User: The target is a YdhG-like domain-containing protein: MAQRYDTVDEYVASFPVEVQVKLQAMRATVRAAAPAAVELISYGMPTYKLHGRALVHFAGWTSYLSLYPTPAEDGTDGALERELRPYRATKATARFPLDRELPLPLVARIVEALLRQREDGLGS

The starting antibody Fv is: VH: EVQLVESGGGLVQPDGSLRLSCAVSGYTFRKYTSWNWIRQTPGKGLEWVASVNGLGHTRYNPSVKGRITISRDGSKNTFYLQMNSLRAEDTAVYYCAKLASGDGPDYFDVWGQGTLVTVSS VL: DIQLTQSPSSLSASVGDRVTITCRASKSVEIFGDKFLNWYQQKPGRAPKLLIYAGSTLQSGVPSRFSGSGSGTDFTLTISSLQPEDFATYYCQQGFFNSITFGQGTKVEIK

Co-folded model of the target and the binder:
């Protein structure tokens, strides 16, 4: 870890102002999609835990934002995966270039898919 | 084709100052593209020194804090390393380098040829 | 900060040999398979040249005899059949969370 942060506010403040705007937009979108999740820092990045388990993380880098994990391809509808695929860097990673507008509706849908997969994996 | 060319190296006395320049061609400065100085000595190998991006945001290696300033001329495709209070341990080949944009973790995809800075002892 | 230790510091090998260089990070440089470890080749008198980024992705124009592998804290650069032009010093570098550090280098000598 290059730097320790205690809160997401501290984490965001460590970035250039223009990146802070985009990080706050990502943060607001994730929080709105998962309002029951607890916000904290884990692995040196913003993390959202639901019922004691991490649901989603995001991080800022020099030229992009990342989001972890992406939902499994076979656990999403075709429309979501088609929209996500241009941003998918690994099976579990999405990267959103800072030089472009963040696809916040897609971020919301990703978080919603992760919530559904969490619920399906618990049964009922 | 992106090219980076360093200039301004040479021999300098201890406690002296020197300004290095990096001329960039084949690439227009963009907001989030990071431009870097990396130095190399036989004893310490490769060491990242400083970065600046298209928004003017700067970062520094703690080992050079207070003595080194990176800057960018927005009207030119050029960035600079101002080095003050030079010491023998600052003797190195100084490279300018570009971080890759948007495609992955921070890695340096284009490097200049380097310019030698020698601080006489 | 994250320290990178390469092994060996130097080696001698013959043309055609398989060469393996390791890089160990003092802390993990991986998040969900996203790997923040890169490899460079530097020939005498020249600037470093990117070989591999993101652990295992080969840079355009780099011969396929070069490969990268590993995860977490342990990464490997392999040259499957050493060629005369591969005489160089090799460096790993990490770019995890706004931290940039390099390994100390591995000098590969022919013969």
């Amino acid at each position: 870890m290059a730097q320790r942060y205690d809160t997401v506010d501290e984490y965001v403040a460590s970035f250039p102002v223009e990146v802070q705007v985009k990080l706050q937009a990502m943060r607001a979108t994730v929080r709105a999609a998962a309002p029951a999740a607890v916000e904290l820092i884990s692995y040196g990045m913003p993390t959202y835990k639901l019922h004691g388990r991490a649901l989603v993380h995001f991080a800022g880098w020099t030229s992009y934002l990342s989001l972890y994990p992406t939902p499994a391809e076979d656990g999403t509808d075709g429309a979501l995966e088609r929209e996500l695929r241009p941003y998918r860097a690994t099976k579990a990673t999405a990267r959103f270039p800072l030089d472009r507008e963040l696809p916040l509706p897609l971020v919301a849908r990703i978080v919603e898919a992760l919530l559904r997969q969490r619920e399906d994996g618990l049964g009922s | 084709e992106v090219q980076l060319v360093e200039s301004g190296g040479g021999l300098v006395q201890p406690d002296g100052s020197l300004r290095l320049s990096c001329a960039v061609s084949g690439y227009t400065f963009r907001k989030y593209t990071s431009w870097n100085w990396i130095r190399q000595t036989p004893g310490k190998g490769l060491e990242w020194v400083a970065s600046v991006n298209g928004l003017g945001h700067t970062r520094y290696n703690p080992s050079v804090k207070g003595r080194i300033t990176i800057s960018r001329d927005g009207s030119k495709n050029t960035f600079y390393l101002q080095m003050n209070s030079l010491r023998a341990e600052d003797t190195a080949v100084y490279y300018c380098a570009k971080l890759a944009s948007g495609d992955g973790p921070d890695y340096f995809d284009v490097w200049g040829q380097g310019t030698l800075v020698t601080v006489s002892s | 900060d994250i320290q990178l230790t390469q092994s060996p510091s130097s080696l001698s090998a013959s043309v055609g040999d398989r060469v393996t260089i390791t890089c160990r990070a003092s802390k993990s440089v991986e998040i969900f398979g996203d790997k923040f470890l890169n490899w460079y080749q530097q020939k005498p008198g020249r600037a470093p040249k990117l070989l591999i980024y993101a652990g295992s992705t080969l840079q355009s124009g780099v011969p396929s005899r070069f490969s990268g592998s590993g995860s977490g804290t342990d990464f490997t650069l392999t040259i499957s059949s050493l060629q005369p032009e591969d005489f160089a010093t090799y460096y790993c570098q990490q770019g995890f969370f706004n931290s940039i550090t390099f390994g100390q280098g591995t000098k590969v000598e022919i013969k």

Structures and outcomes alike come from computational prediction, with no lab measurement. Numbering is sequential along each chain; H: and L: mark heavy and light residues, and target residues have no prefix.

How does the first candidate, H:D106P with L:S99G, fare?

Advisor: It ranks far worse, with no reliable binding pose. H:D106 in CDR-H3 hydrogen-bonds to T62, which a proline side chain cannot do, while L:S99 has no steady target contact. Either replacement could also disturb its loop.

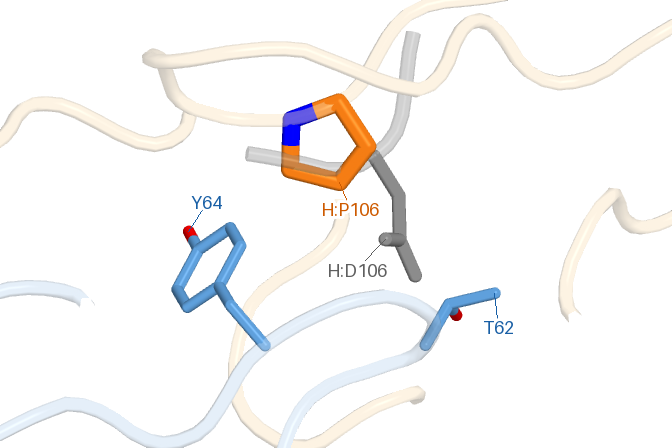
H:D106P beside T62 and Y64, with the old side chain gray, the new one orange and target residues blue. Here and below, any dashes link polar atoms that lie close in one sampled model; some don't hold up in repeat predictions, and the text doesn't count them.

User: What about H:L99G with L:G95N?

Advisor: The pair is predicted to be severely damaging, and no convincing complex forms. Glycine removes the CDR-H3 leucine resting against T62, while asparagine adds bulk where CDR-L3 grazes W61. Their effects cannot be separated.

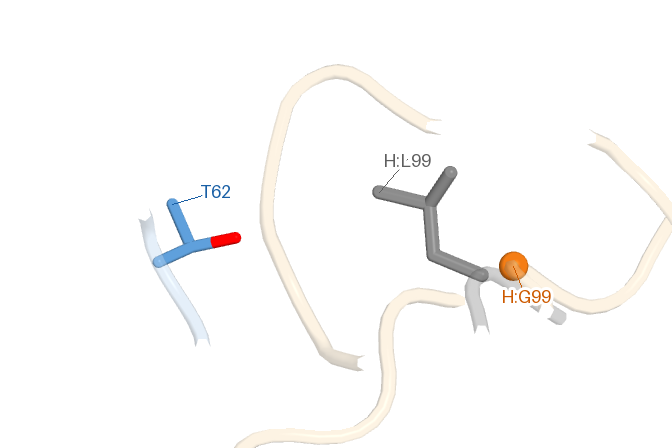
H:L99G beside T62.

User: And H:P105A alone?

Advisor: It ranks worse. Both residues only brush Y64 and R95, but the H:G102 backbone bond to S63 and L:D34's packing on Y68 disappear, despite gains at E18 and Y43. Proline may help hold CDR-H3 in shape.

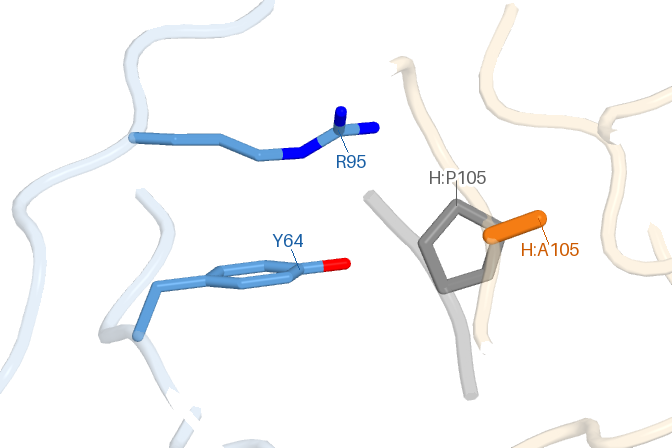
H:P105A with Y64 and R95.

User: What happens with L:F96Y and L:N98Y in CDR-L3?

Advisor: They are predicted to be tolerated, ranking about level, so the baseline stays. L:Y98 turns a faint contact into packing on F15, W61 and T62, plus a bond to W61's backbone. L:Y96 loosens the old packing on W61, possibly cancelling that gain.

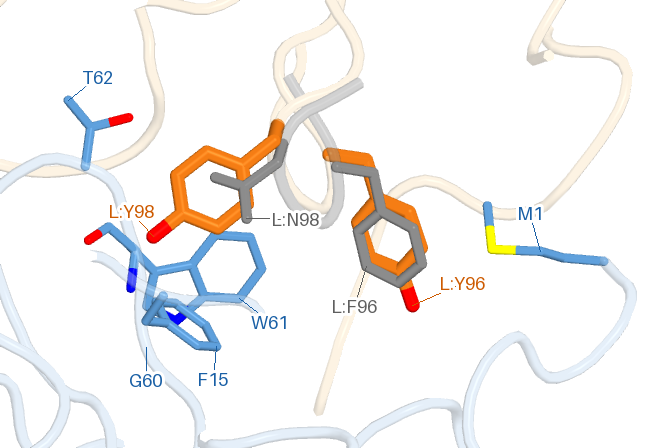
L:F96Y and L:N98Y around F15, W61 and T62.

User: How does H:H57R in CDR-H2 compare?

Advisor: It is a much poorer predicted binder. Histidine lies against P16, whereas arginine forms salt bridges with D6 and E10 in a different pose. New charge pairs evidently need not compensate for losing the original fit.

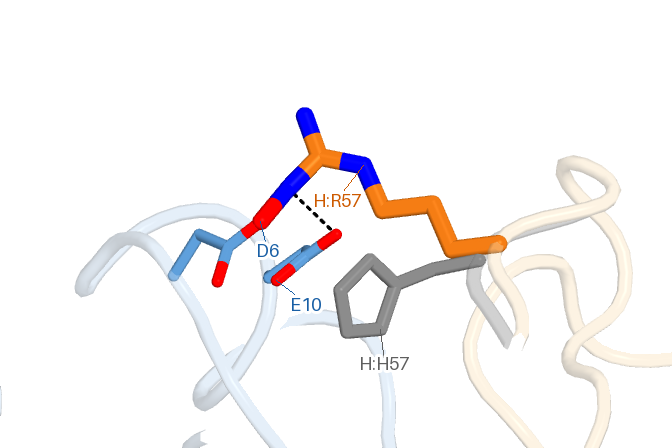
H:H57R with D6 and E10, the old binder laid onto the new pose.

User: What about H:Y32K with L:K27Y?

Advisor: This candidate ranks far worse and has no dependable pose. H:Y32 in CDR-H1 nestles against V19, S63, L98 and D99, a partly hydrophobic site that lysine may fill poorly. However, L:K27, which packs on M1 and bonds to its backbone, is replaced too.

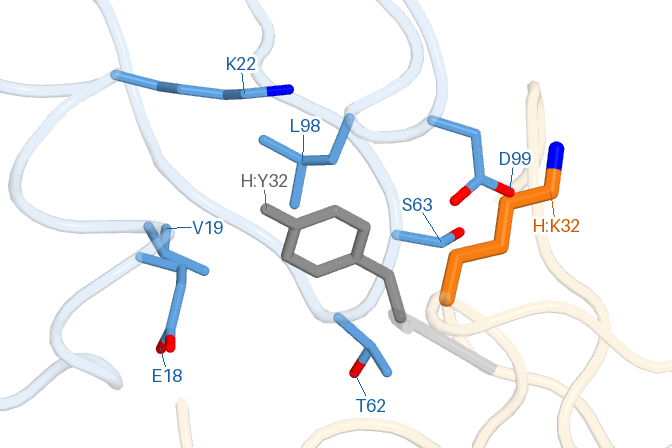
H:Y32K near V19, S63, L98 and D99, laid onto the earlier pose.

User: And H:Y32R with H:D103T?

Advisor: These are predicted to be severely damaging, leaving the pose uncertain. The tyrosine ring is lost again, and threonine might shift the CDR-H3 backbone where H:D103 bonds to R95. Neither replacement is isolated.

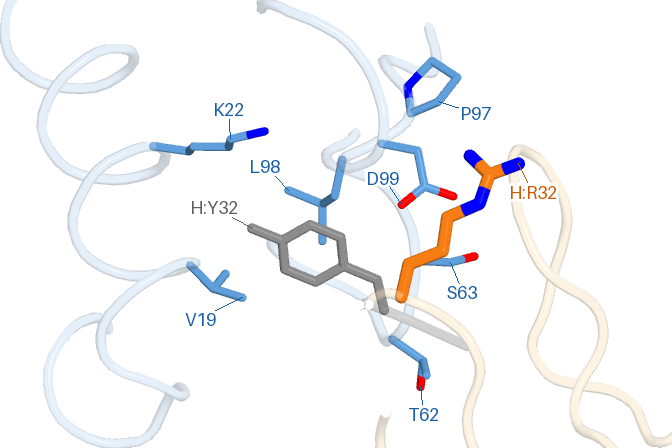
H:Y32R near V19, S63, L98 and D99, laid onto the earlier pose.

User: What does H:L55W do?

Advisor: It ranks about the same and is not kept. Leucine and tryptophan both lean on E18 from CDR-H2, with small contact changes elsewhere. The larger ring seems to find little extra to grip.

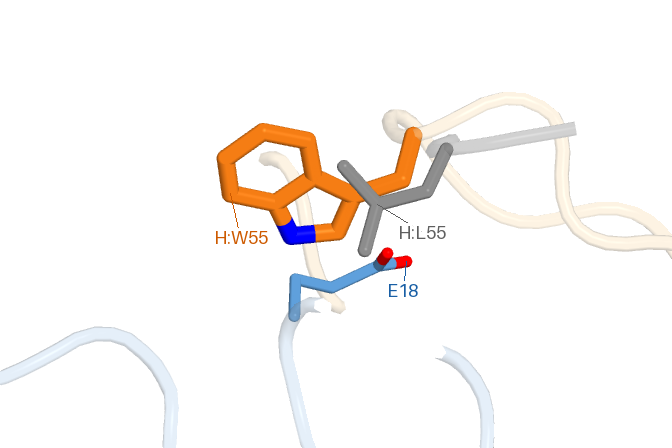
H:L55W beside E18.

User: How about H:D103E with L:F97L?

Advisor: This is a better predicted binder and becomes the baseline. H:E103 keeps the backbone bond to R95 and adds a salt bridge with R100, plausibly through its longer reach. L:L97 trades phenylalanine's packing on M45, A59 and W61 for lighter contacts, while L:I31 gains Y43. Either replacement could account for the gain.

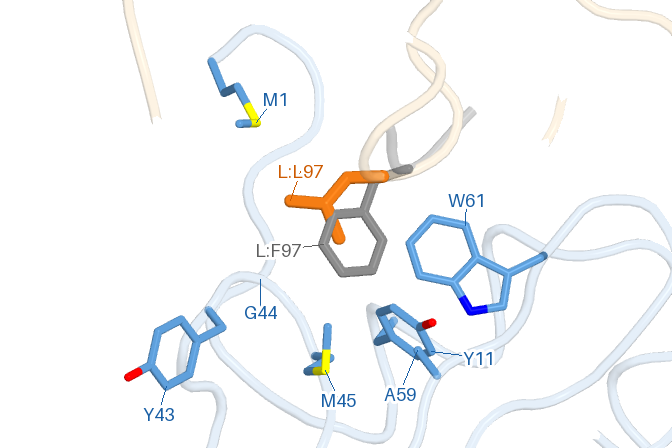
L:F97L among Y43, G44, M45, A59 and W61.

User: What comes of L:F36V with L:N98T?

Advisor: They rank far worse. The smaller valine still meets W61 from CDR-L1, but threonine loses the bond L:N98 makes to G60's backbone in this baseline. The H:E103 bond to R95 and L:D34's packing on Y68 also go, suggesting wider loosening.

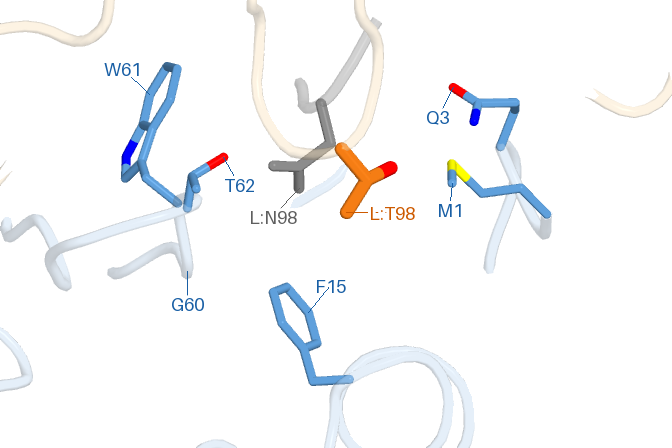
L:N98T near F15, G60, W61 and T62.

User: And H:P105K with L:D34S?

Advisor: The pair makes a much poorer predicted binder. L:D34 in CDR-L1 bonds to Y68, packs on Y68 and T93, and forms a salt bridge with R95; serine offers only a bond to T93. H:K105 merely skims Y64. Removing an acid and adding a base near R95 probably suits that site poorly.

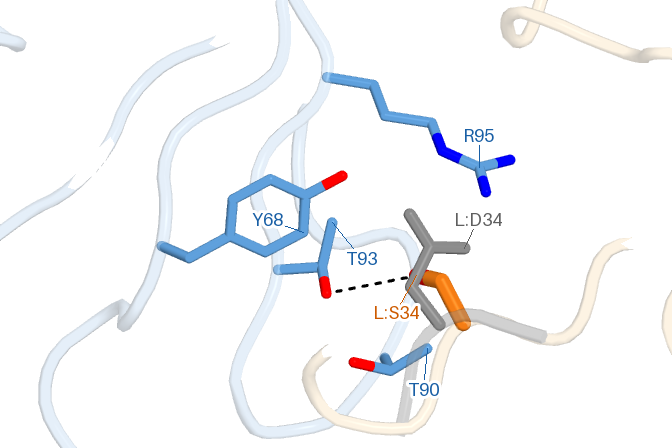
L:D34S with Y68, T90, T93 and R95.

User: How does H:G104Q fare?

Advisor: It ranks better and joins the baseline. Like glycine, glutamine only grazes Y64 and R95, now also S63. Neighbouring H:E103 gains packing on R95 and P97, while H:L99 and L:D34 lose packing on T62 and T93. The benefit may be indirect, through CDR-H3's shape.

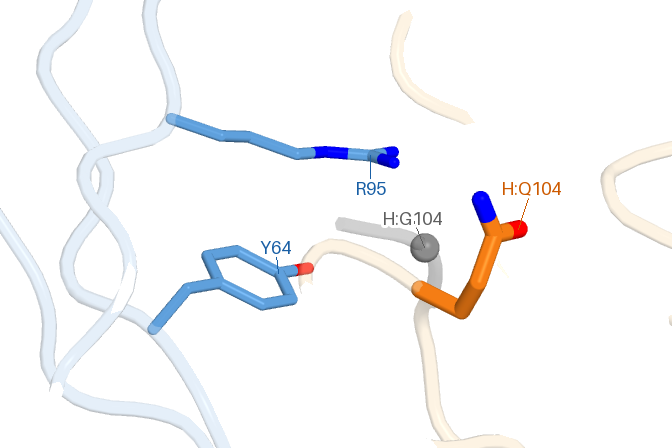
H:G104Q beside Y64 and R95.

User: What about H:N53L with H:H57Y?

Advisor: They are predicted to be advantageous, and both carry forward. H:Y57 keeps histidine's contact with P16, adds packing on F15 and bonds to S14's backbone. H:L53 lightly meets P16 and T62, where asparagine has no steady contact. An aromatic ring plausibly suits this nonpolar patch, though its contribution is not isolated.

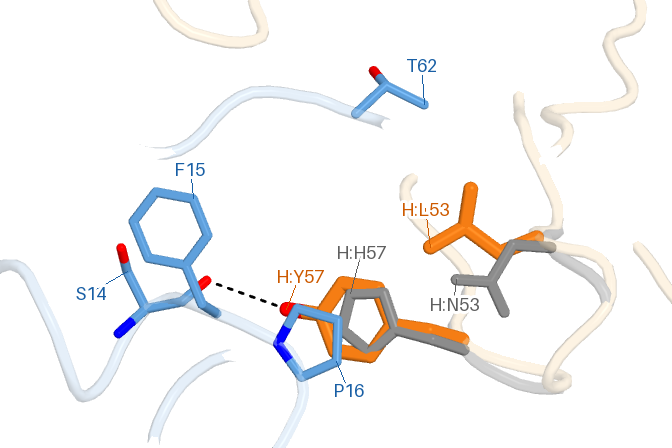
H:N53L and H:H57Y with S14, F15, P16 and T62.

User: And H:Y32D with L:F96L?

Advisor: This candidate ranks far worse, without a trustworthy pose. Aspartate removes tyrosine's packing and its bond to E18 in this baseline, and would put negative charge near E18 and D99. Leucine also removes an aromatic partner of W61, so both may contribute.

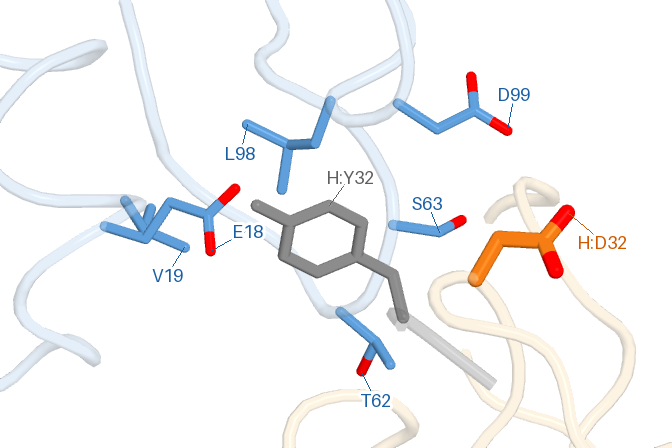
H:Y32D near E18, V19, L98 and D99, laid onto the earlier pose.

User: What does H:P105D do?

Advisor: It is predicted to be neutral and is not adopted. Aspartate exchanges proline's packing on R95 for bonds to T62 and S63 and packing on T62 and Y64. H:Q104 engages R95, while H:E103 lets go of Y64, R95 and P97. The new bonds may offset losing proline, as alanine's side chain cannot.

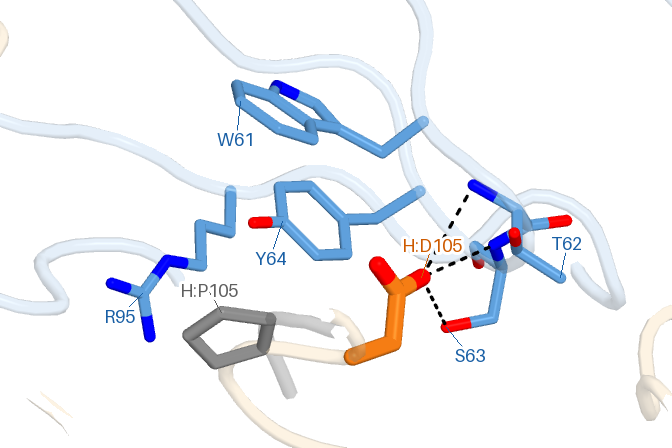
H:P105D with T62, S63, Y64 and R95.

User: How does L:F36L compare?

Advisor: It is a poorer predicted binder. Leucine still packs on W61, and contacts elsewhere shift both ways, so they offer no clear explanation. A flat aromatic ring may simply fit tryptophan better.

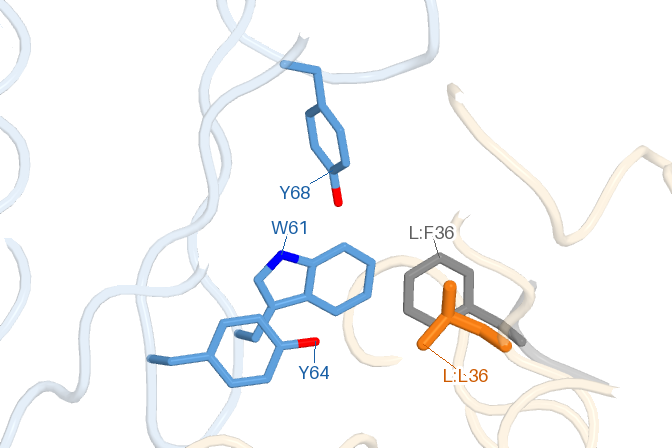
L:F36L near W61, Y64 and Y68.

User: And H:D106E with L:D34L?

Advisor: The pair ranks worse. H:E106 keeps the bond to T62, adds another to its backbone and packs on W61. L:L34 gives up Y68, T93 and the R95 salt bridge, only brushing T90. That loss seems the likelier cause, although H:E103 also loses packing.

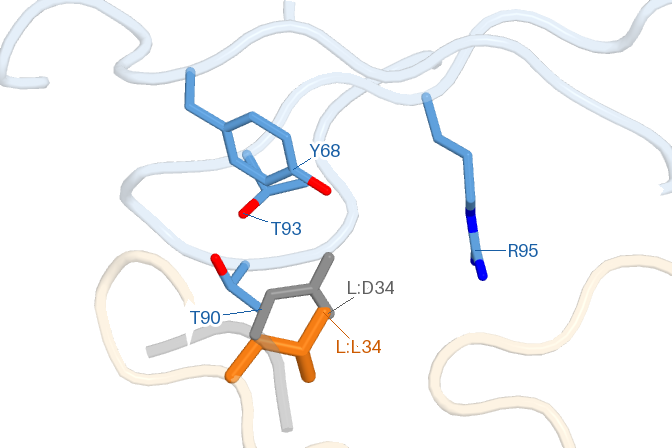
L:D34L with Y68, T90, T93 and R95.

User: Which design comes out best, and what does this target want?

Advisor: The best carries H:N53L, H:H57Y, H:D103E, H:G104Q and L:F97L. It ranks far better than the start, with a confidently predicted interface: VH: EVQLVESGGGLVQPDGSLRLSCAVSGYTFRKYTSWNWIRQTPGKGLEWVASVLGLGYTRYNPSVKGRITISRDGSKNTFYLQMNSLRAEDTAVYYCAKLASGEQPDYFDVWGQGTLVTVSS VL: DIQLTQSPSSLSASVGDRVTITCRASKSVEIFGDKFLNWYQQKPGRAPKLLIYAGSTLQSGVPSRFSGSGSGTDFTLTISSLQPEDFATYYCQQGFLNSITFGQGTKVEIK

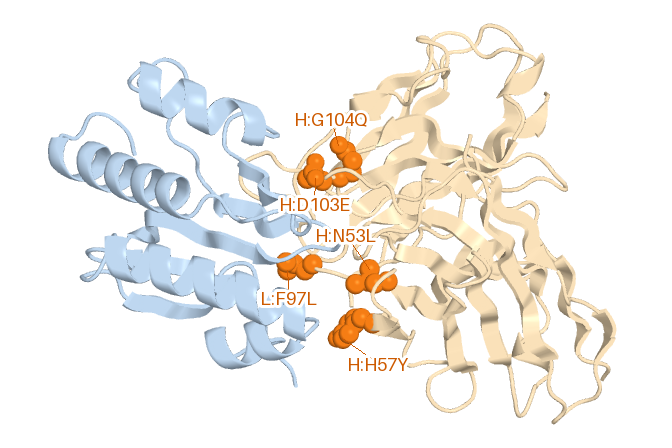
The final complex, with the target pale blue, the binder pale orange and replaced side chains as orange spheres.

The predictions favor aromatic rings at L:36 and L:96 against W61, at H:32 against V19 and L98, and at H:57 against F15 and P16. Nonpolar L:I31, L:F32 and L:L97 cover the surface around M45, W61 and Y68. The polar sites favor an acid at L:34 for Y68 and R95, and a hydrogen-bonding side chain at H:106 for T62. Beside R95, the preferred CDR-H3 has glutamate at H:103, glutamine at H:104, and proline or aspartate at H:105.

The predictions argue against arginine at H:57, alanine at H:105 and leucine at L:36, and show no gain from tryptophan at H:55. They also discourage charge at H:32, losing the acid at L:34, and proline at H:106 or glycine at H:99, though that evidence comes only from paired replacements.